# Mutating a nanobody against a Spirosoma HPt domain-containing protein

The target was an HPt domain-containing protein from Spirosoma, or possibly one domain of it. Its modelled binding site combined a largely hydrophobic helical surface with neighbouring loops and a C-terminal tryptophan.

Target sequence: MNVTNCPKHLPPTQPPNSPMGTAEYATLSAPGGLGVIDSVEPGPCFQWAVFLQAVDHEQALALELLALVLAQTPGEMLALEQALTENDLGALRRIIHSQKASFEVFGLLEVVQLGRAVEQQLAAPQPDGDVSGLIRQYVRMLKAELALMQLVLQTTQEW

Starting nanobody (VHH): QVQLQESGGGLVQPGGSLRLSCTASESISSLLIVGWYRQISGKERELVARINRGSGRTDYSDSVKGRFTITRDNTKNTVYLQMNSLKRGDTAVYYCNARLPDYREVVDIWGQGTQVTVSS

Co-folded model of the target and the binder:
């Protein structure tokens, strides 16, 4: 999937001439989600419309794939944090490597790039960068991605 | 930004039928929920009918069940509201609504509305 750019930070806008007041925004939180969306962190790269094209507009399949990655990834993030605390470089490398193909399918461009940077640092005999900082950035970006993916899934599951 | 355009409103006698159309300016494949709301003069906007694009389920307000049917035609990028057995109480401005992801959020977008008047 050739996603050329992660979306820039543009706040959502309401149509200015809506005949009714905008009754509700689903912008403040995702129920049961990751909690924080309105930080100054870069926005998620996930684009639902682009992902739908990647699965030939099979919306039920796309939502099923979202449900699977949302079920698996929190445990993997916990394992990354634990491996970082234990300085277990083998586990860090293994987890991030194993996630790359899946995150490419979802178009998580910045997460994939950060994962490559972490892998490159861990392969060097003497890391010359802040591997811990890169991993923390990787986890922060991944949380932002999961928050949007969770909102999409929850929107379609509430009825 | 996706835009929604309603059509098909008008004047009809009680017992009559109308079909409303809502065409999206971009592919409707990215819409998570699409539907129809209405605003009866002097009242707040209320749900009429909606389709969950993920589950495929439909949801109707009690006041229209059995009389109204929501459908979609993906090839025409259009959602329809078939309104049968119309009553004077169905007189309202009808709005197309869609919910879709935008940046960090899921947002509502609205059409400009189409007037339905049920009068003898």
């Amino acid at each position: 999937m050739n996603v050329t750019n992660c979306p820039k930070h543009l706040p959502p806008t309401q149509p200015p001439n809506s005949p009714m007041g905008t009754a509700e925004y689903a912008t403040l939180s995702a129920p049961g989600g990751l909690g924080v969306i309105d930080s100054v962190e870069p926005g998620p790269c996930f684009q639902w419309a682009v992902f739908l094209q990647a699965v030939d507009h099979e919306q039920a399949l796309a939502l099923e794939l979202l449900a699977l990655v949302l079920a698996q990834t929190p445990g993997e993030m916990l394992a990354l944090e634990q491996a970082l605390t234990e300085n277990d470089l083998g586990a860090l490398r293994r987890i991030i490597h194993s996630q790359k193909a899946s995150f490419e399918v979802f178009g998580l461009l910045e997460v994939v790039q950060l994962g490559r940077a972490v892998e490159q640092q861990l392969a060097a005999p003497q890391p010359d960068g802040d591997v811990s900082g890169l991993i923390r950035q990787y986890v922060r970006m991944l949380k932002a991605e999961l928050a949007l993916m969770q909102l999409v899934l929850q929107t379609t599951q509430e009825w | 930004q996706v835009q929604l355009q309603e059509s098909g409103g008008g004047l009809v006698q009680p017992g009559g039928s109308l079909r409303l159309s809502c065409t999206a300016s971009e592919s409707i494949s990215s819409l998570l929920i699409v539907g129809w709301y209405r605003q009866i003069s002097g009242k707040e906007r209320e749900l009429v009918a909606r389709i969950n694009r993920g589950s495929g389920r439909t949801d109707y307000s009690d006041s229209v069940k059995g009389r109204f049917t929501i459908t979609r035609d993906n090839t025409k990028n259009t959602v329809y509201l078939q309104m049968n057995s119309l009553k004077r109480g169905d007189t309202a401005v009808y709005y197309c609504n869609a919910r879709l992801p935008d940046y960090r959020e899921v947002v509502d977008i609205w059409g400009q509305g189409t007037q339905v008047t049920v009068s003898s």

All structures and binding outcomes here were predicted by computer, and none was measured. Numbering is sequential along each chain, with no antibody scheme applied.

Initially, the binder's CDR1 set L32 against target W48, V152, T155 and T156, and I33 against T155 and W159. CDR2 residues R50, N52, R57 and D59 gathered around target W159, while CDR3 reached both helices and loops. In each round, a script mutated the template, meaning the best design so far.

## Round 1: S29Y+R50G+Y103S

With S29Y+R50G+Y103S, predicted affinity fell sharply. Binder S29 had hydrogen-bonded to target H57, R50 had rested on W159, and Y103 had contacted H9, L10 and G43. The variant could not be placed reliably, so its new contacts were unknown.

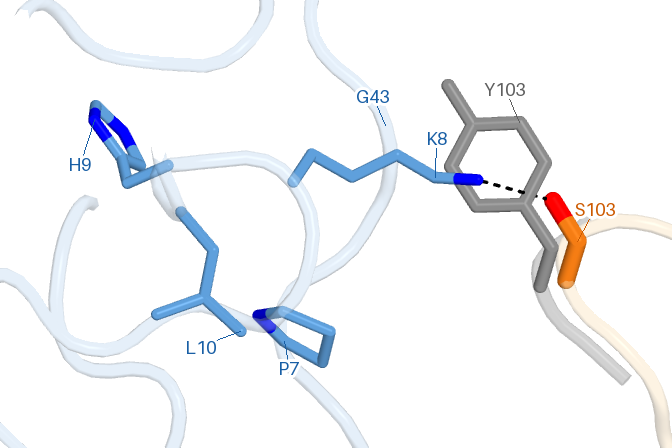
Y103S near target H9, L10 and G43, with the old side chain gray, the new one orange and target residues blue. Here and below, any dashes link polar atoms that lie close in one sampled model; the text follows the consensus of the predictions, so the two can differ.

## Round 2: R50L+I51K

R50L+I51K made a much poorer predicted binder, with no dependable pose. Leucine may have lacked arginine's reach toward target W159. Binder I51 only grazed that tryptophan, so lysine may instead have disturbed the nanobody's own packing.

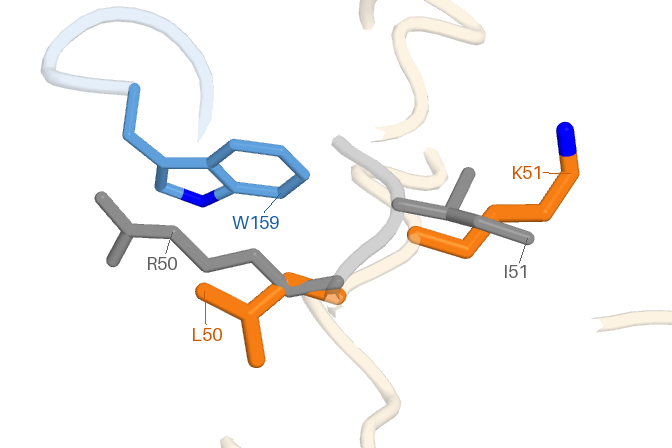
R50L+I51K beside target W159.

## Round 3: I33Q+T58I+P101S

Predicted affinity dropped steeply after I33Q+T58I+P101S, and the pose became uncertain. Binder T58 was peripheral, but I33 had lain against target T155 and W159, and P101 against W48 and V152. Polar replacements plausibly suited these greasy surfaces less well.

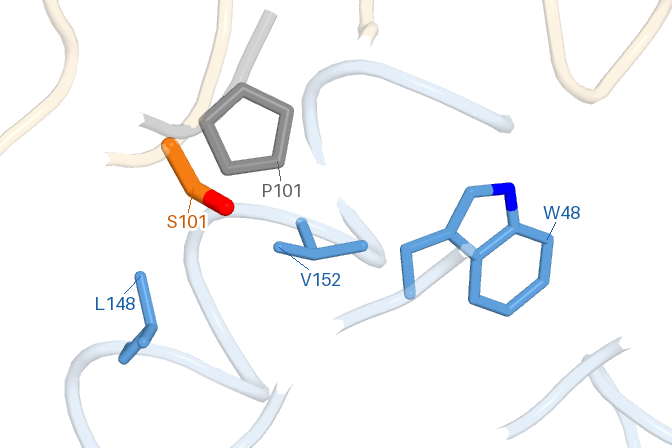
P101S with target W48, L148 and V152.

## Round 4: L31R+R53F+Y103I

The L31R+R53F+Y103I variant was a far poorer predicted binder. Binder R53 had leaned on target Q59, which L31 only brushed, while Y103 met the target's N-terminal loop. Without a trustworthy new pose, the cause stayed unclear.

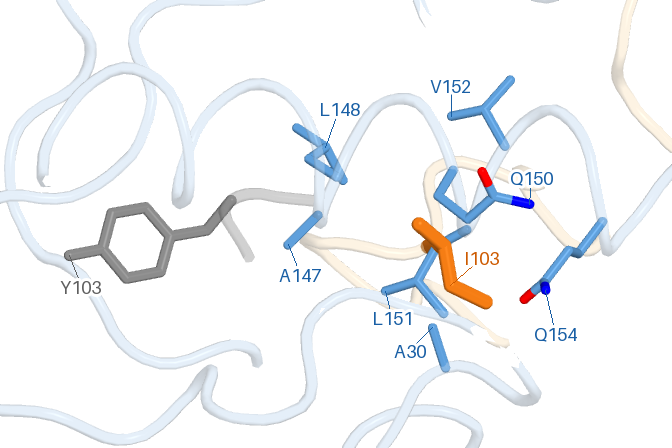
Y103I laid onto the template's pose, with target L148, L151 and V152.

## Round 5: Y103A

Y103A alone lowered predicted affinity. Alanine removed the ring that had met target H9, L10 and G43, and the pose lost definition. This suggested that a side chain able to reach these loops helped position the binder.

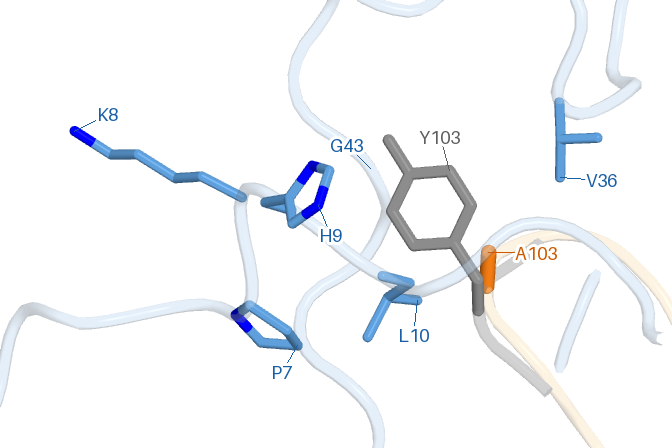
Y103A with target P7, H9, L10 and G43.

## Round 6: R50N+I51K+Y103D

R50N+I51K+Y103D brought a large fall in predicted affinity and left the placement unresolved. The shorter side chains at binder positions 50 and 103 may have lost contact with target W159 and the N-terminal loop, though I51K could also have contributed.

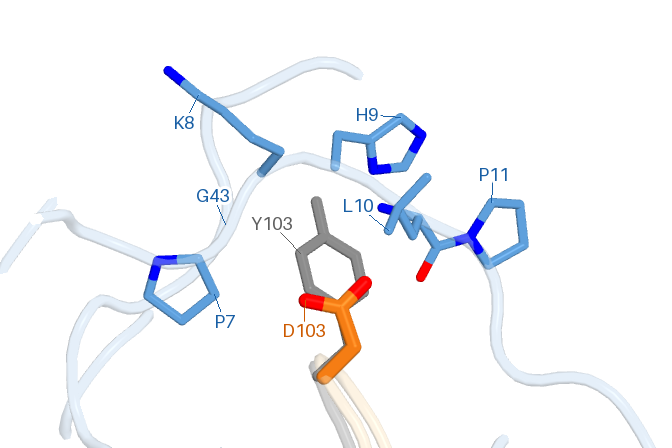
Y103D overlaid on the template's pose, near target K8, H9 and L10.

## Round 7: G54D+D108A

Predicted affinity was much lower with G54D+D108A. Binder G54 had only skimmed target Q59, L63 and T156, as D108 had P15. These faint contacts did not explain the loss, and no reliable pose emerged.

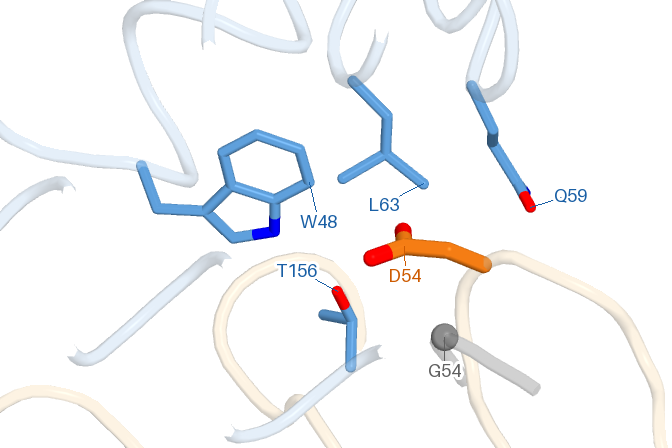
G54D among target W48, Q59, L63 and T156.

## Round 8: L32M+D102E

L32M+D102E gave a far poorer predicted binder whose position was uncertain. Binder D102 had scarcely reached target P12, whereas L32 had nestled among W48, V152, T155 and T156. Leucine's branched shape may have mattered, but neither mutation was tested alone.

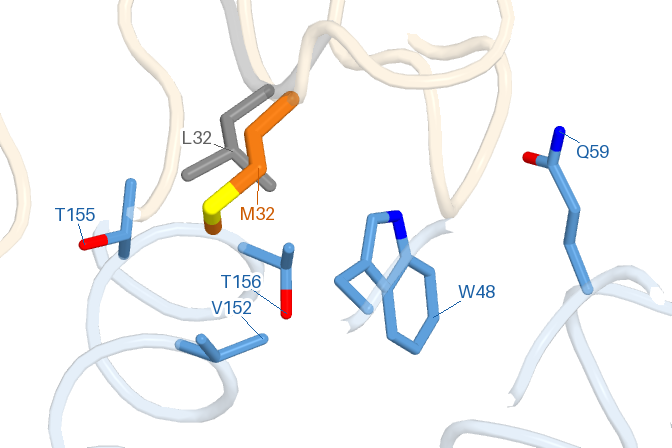
L32M amid target W48, V152, T155 and T156.

## Round 9: N52Q+G54N

With N52Q+G54N, predicted affinity rose, and this variant replaced the starting design as the template. Binder Q52 kept the hydrogen bond to the target's T156 backbone and the contact with W159. N54 now lay against target Q59 and L63, hydrogen-bonding to Q59 through its own backbone.

The pose shifted, adding a salt bridge from binder R50 to target E158, and hydrogen bonds from the binder's L31 backbone to Q59 and from R57 to the W159 backbone. The benefit may thus have been spread across the interface, and neither mutation could take sole credit.

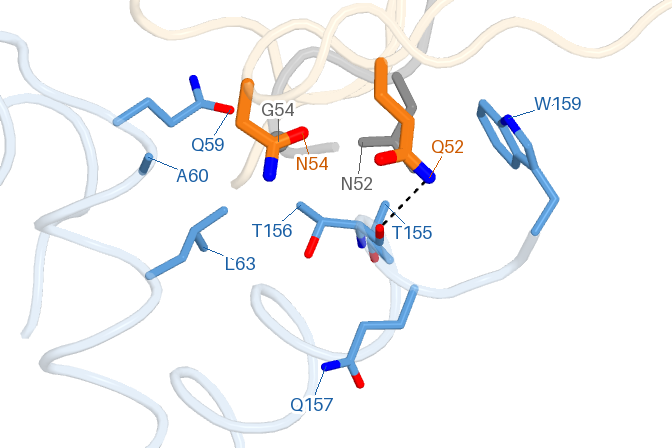
N52Q+G54N with target Q59, L63, T156 and W159.

## Round 10: Q52F+D59F+Y103H

Q52F+D59F+Y103H sent predicted affinity far below the new template's, leaving no credible pose. Phenylalanine could not supply Q52's side-chain hydrogen bonding, and two new rings may have crowded target W159. Binder Y103, by now bonded to the target's K8 backbone, changed too.

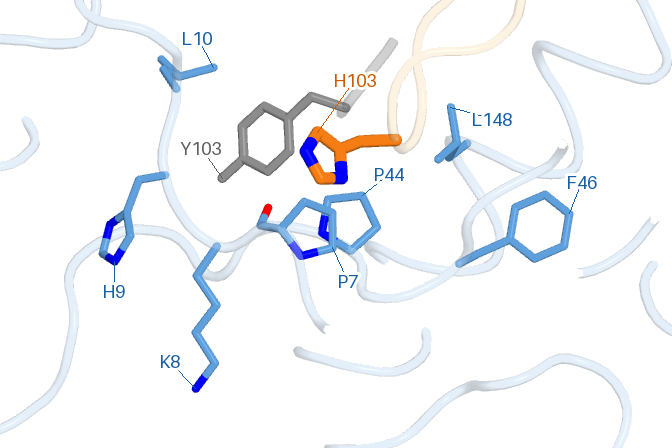
Y103H laid onto the template's pose, near target P7, K8 and H9.

## Round 11: R57Q+D59P+Y103P

A much poorer predicted binder resulted from R57Q+D59P+Y103P. Binder R57 and D59 had flanked target W159, and Y103 had engaged K8, H9 and G43. The prolines may have distorted the binder's backbone, although the pose was too uncertain to tell.

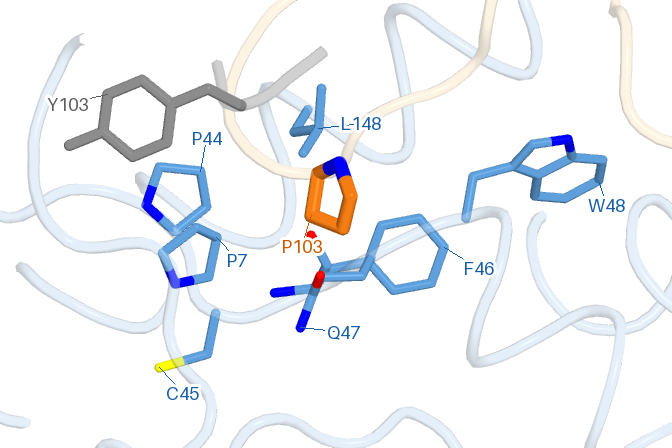
Y103P overlaid on the template's pose, with target P44, F46 and W48.

## Round 12: S30L

S30L made a better predicted binder and was carried forward. Binder residue 30 kept its backbone hydrogen bond to target W48, while leucine added contacts with A49 and L52. Covering this hydrophobic patch was the likely benefit. The pose also shifted, letting binder N54 touch target A60 and hydrogen-bond to its backbone.

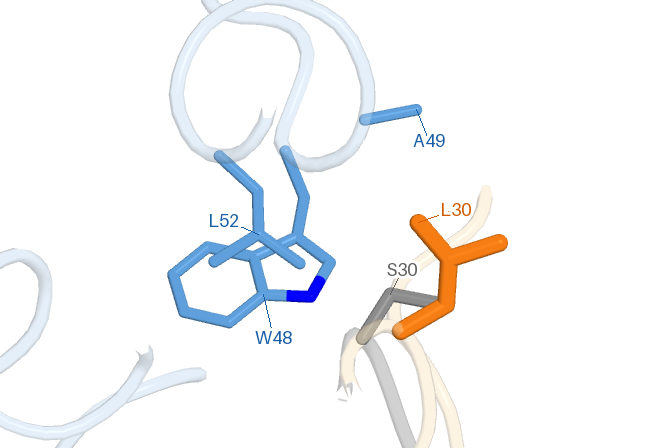
S30L with target W48, A49 and L52, the old binder laid onto the new pose.

## Round 13: L32S+R57W

Predicted affinity fell heavily with L32S+R57W, and the binder adopted a different pose. S32 had no stable contact in place of leucine's hydrophobic ones, while residue 57 left target W159 for P11, T13 and P15. Its new hydrogen bond to T13 apparently did not compensate.

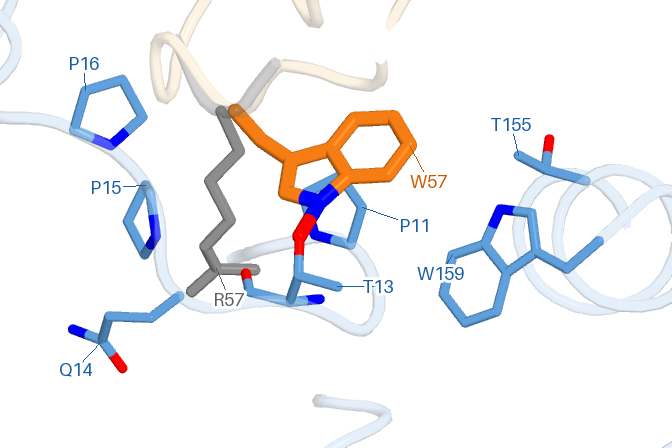
R57W with target P11, T13, P15 and W159, the old binder laid onto the new pose.

## Round 14: L30I+E105G+V106I

L30I+E105G+V106I was a far poorer predicted binder, with no settled placement. Binder L30 had covered target A49 and L52, V106 had met L151, and E105 was marginal. Isoleucine may have fitted position 30 less well, or glycine may have loosened CDR3.

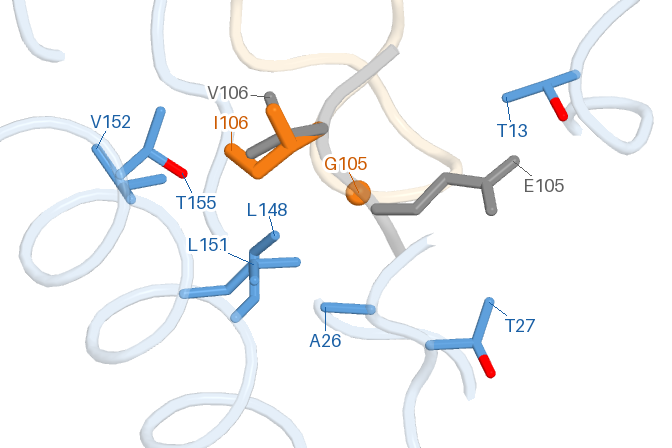
E105G+V106I laid onto the template's pose, with target T13, L148 and L151.

## Round 15: Q52E+D108K

After Q52E+D108K, predicted affinity plunged and the pose was unreliable. Glutamate cannot donate the hydrogen bond that glutamine probably offered the target's T156 backbone. Binder D108 had no persistent target contact, but reversing its charge could have acted indirectly.

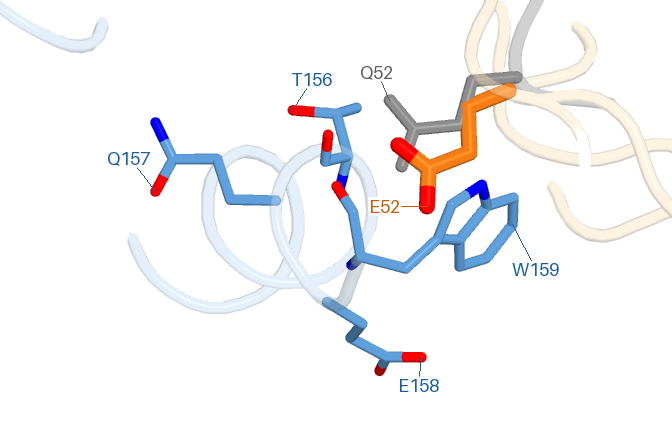
Q52E overlaid on the template's pose, beside target T156, E158 and W159.

## Round 16: L30F

L30F reduced predicted affinity. Phenylalanine preserved the backbone hydrogen bond to target W48 and the contacts with A49 and L52, and even reached H57. Contacts alone did not explain the decline; leucine perhaps matched the patch's shape better.

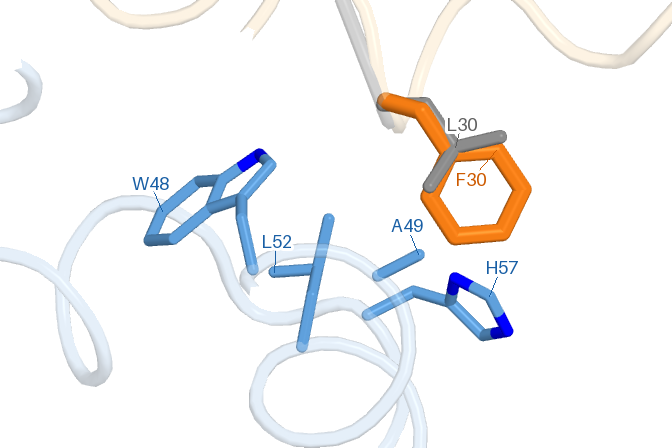
L30F beside target W48, A49, L52 and H57.

## Round 17: R50Y+P101S

R50Y+P101S produced a much poorer predicted binder in a different pose. Binder Y50 still met target W159 and added T155, but residue 101 moved from W48 and V152 to A147 and L151. As in round 3, losing proline may have removed a hydrophobic anchor, though P101S was never isolated.

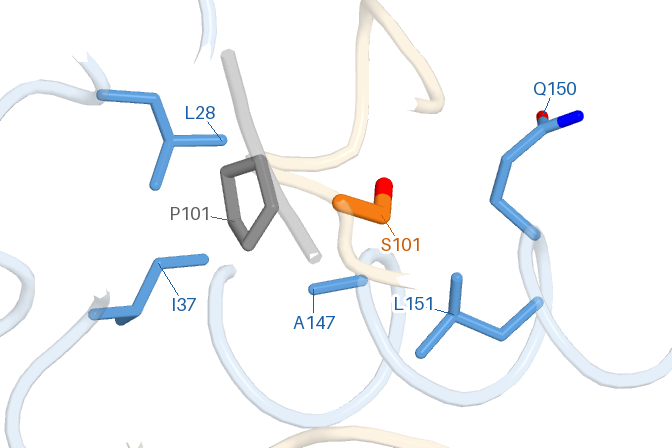
P101S with target A147 and L151, the old binder laid onto the new pose.

## Round 18: R53I+Y103R+V106I

Predicted affinity rose with R53I+Y103R+V106I, which became the template. Binder I53 stayed against target Q59. R103 retained the P7 contact and the hydrogen bond to the K8 backbone, exchanging L10 and G43 for H9. The larger I106 reached target V152 as well as L151.

Elsewhere, binder S29 settled against target H57, while N54 lost its hold on A60. Extra hydrophobic contact at 106 may have helped, but V106I also appeared in round 14's loss, and the three contributions could not be separated.

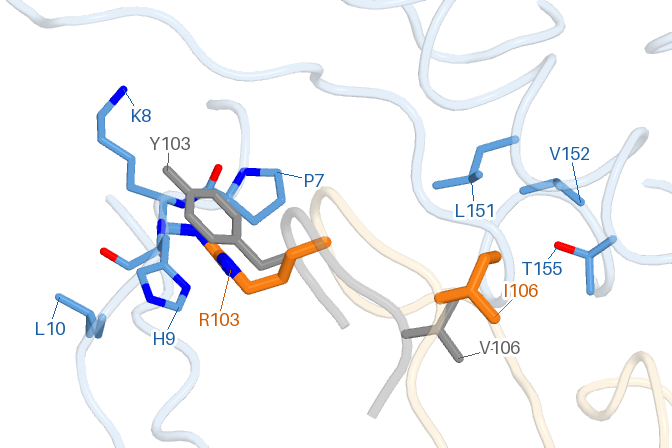
Y103R+V106I with target P7, K8, H9, L151 and V152.

## The final design

The best design carried S30L+N52Q+R53I+G54N+Y103R+V106I. It was a far better predicted binder than the start, with a confidently modelled interface that included a salt bridge from binder R99 to target E158.

Final sequence: QVQLQESGGGLVQPGGSLRLSCTASESISLLLIVGWYRQISGKERELVARIQINSGRTDYSDSVKGRFTITRDNTKNTVYLQMNSLKRGDTAVYYCNARLPDRREIVDIWGQGTQVTVSS

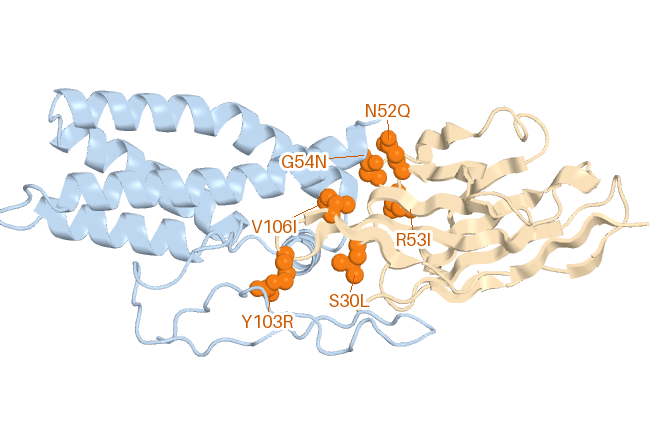
The final complex, with the target pale blue, the binder pale orange and side chains that differ from the start as orange spheres.

## What this target wants

The predictions favored aliphatic binder side chains on the target's helices: L30 on A49 and L52, L32 and P101 on W48 and V152, and I106 on L151 and V152. Evidence was cleanest at position 30, where leucine beat both serine and phenylalanine in single mutations.

Around target W159, the favored binder kept I33, R50, R57 and D59, with the amide of Q52 bonding to the target backbone. Binder N54 engaged target Q59 and L63. Position 103 appeared to need a long hydrogen-bond donor, tyrosine or arginine, able to reach the target's K8 backbone.

The predictions disfavored trimming binder position 103 to alanine. They also went against variants that replaced L32, R50 or P101, or put a charge at 51, 52 or 54, although those warnings came from combined mutations and were less certain for any one position.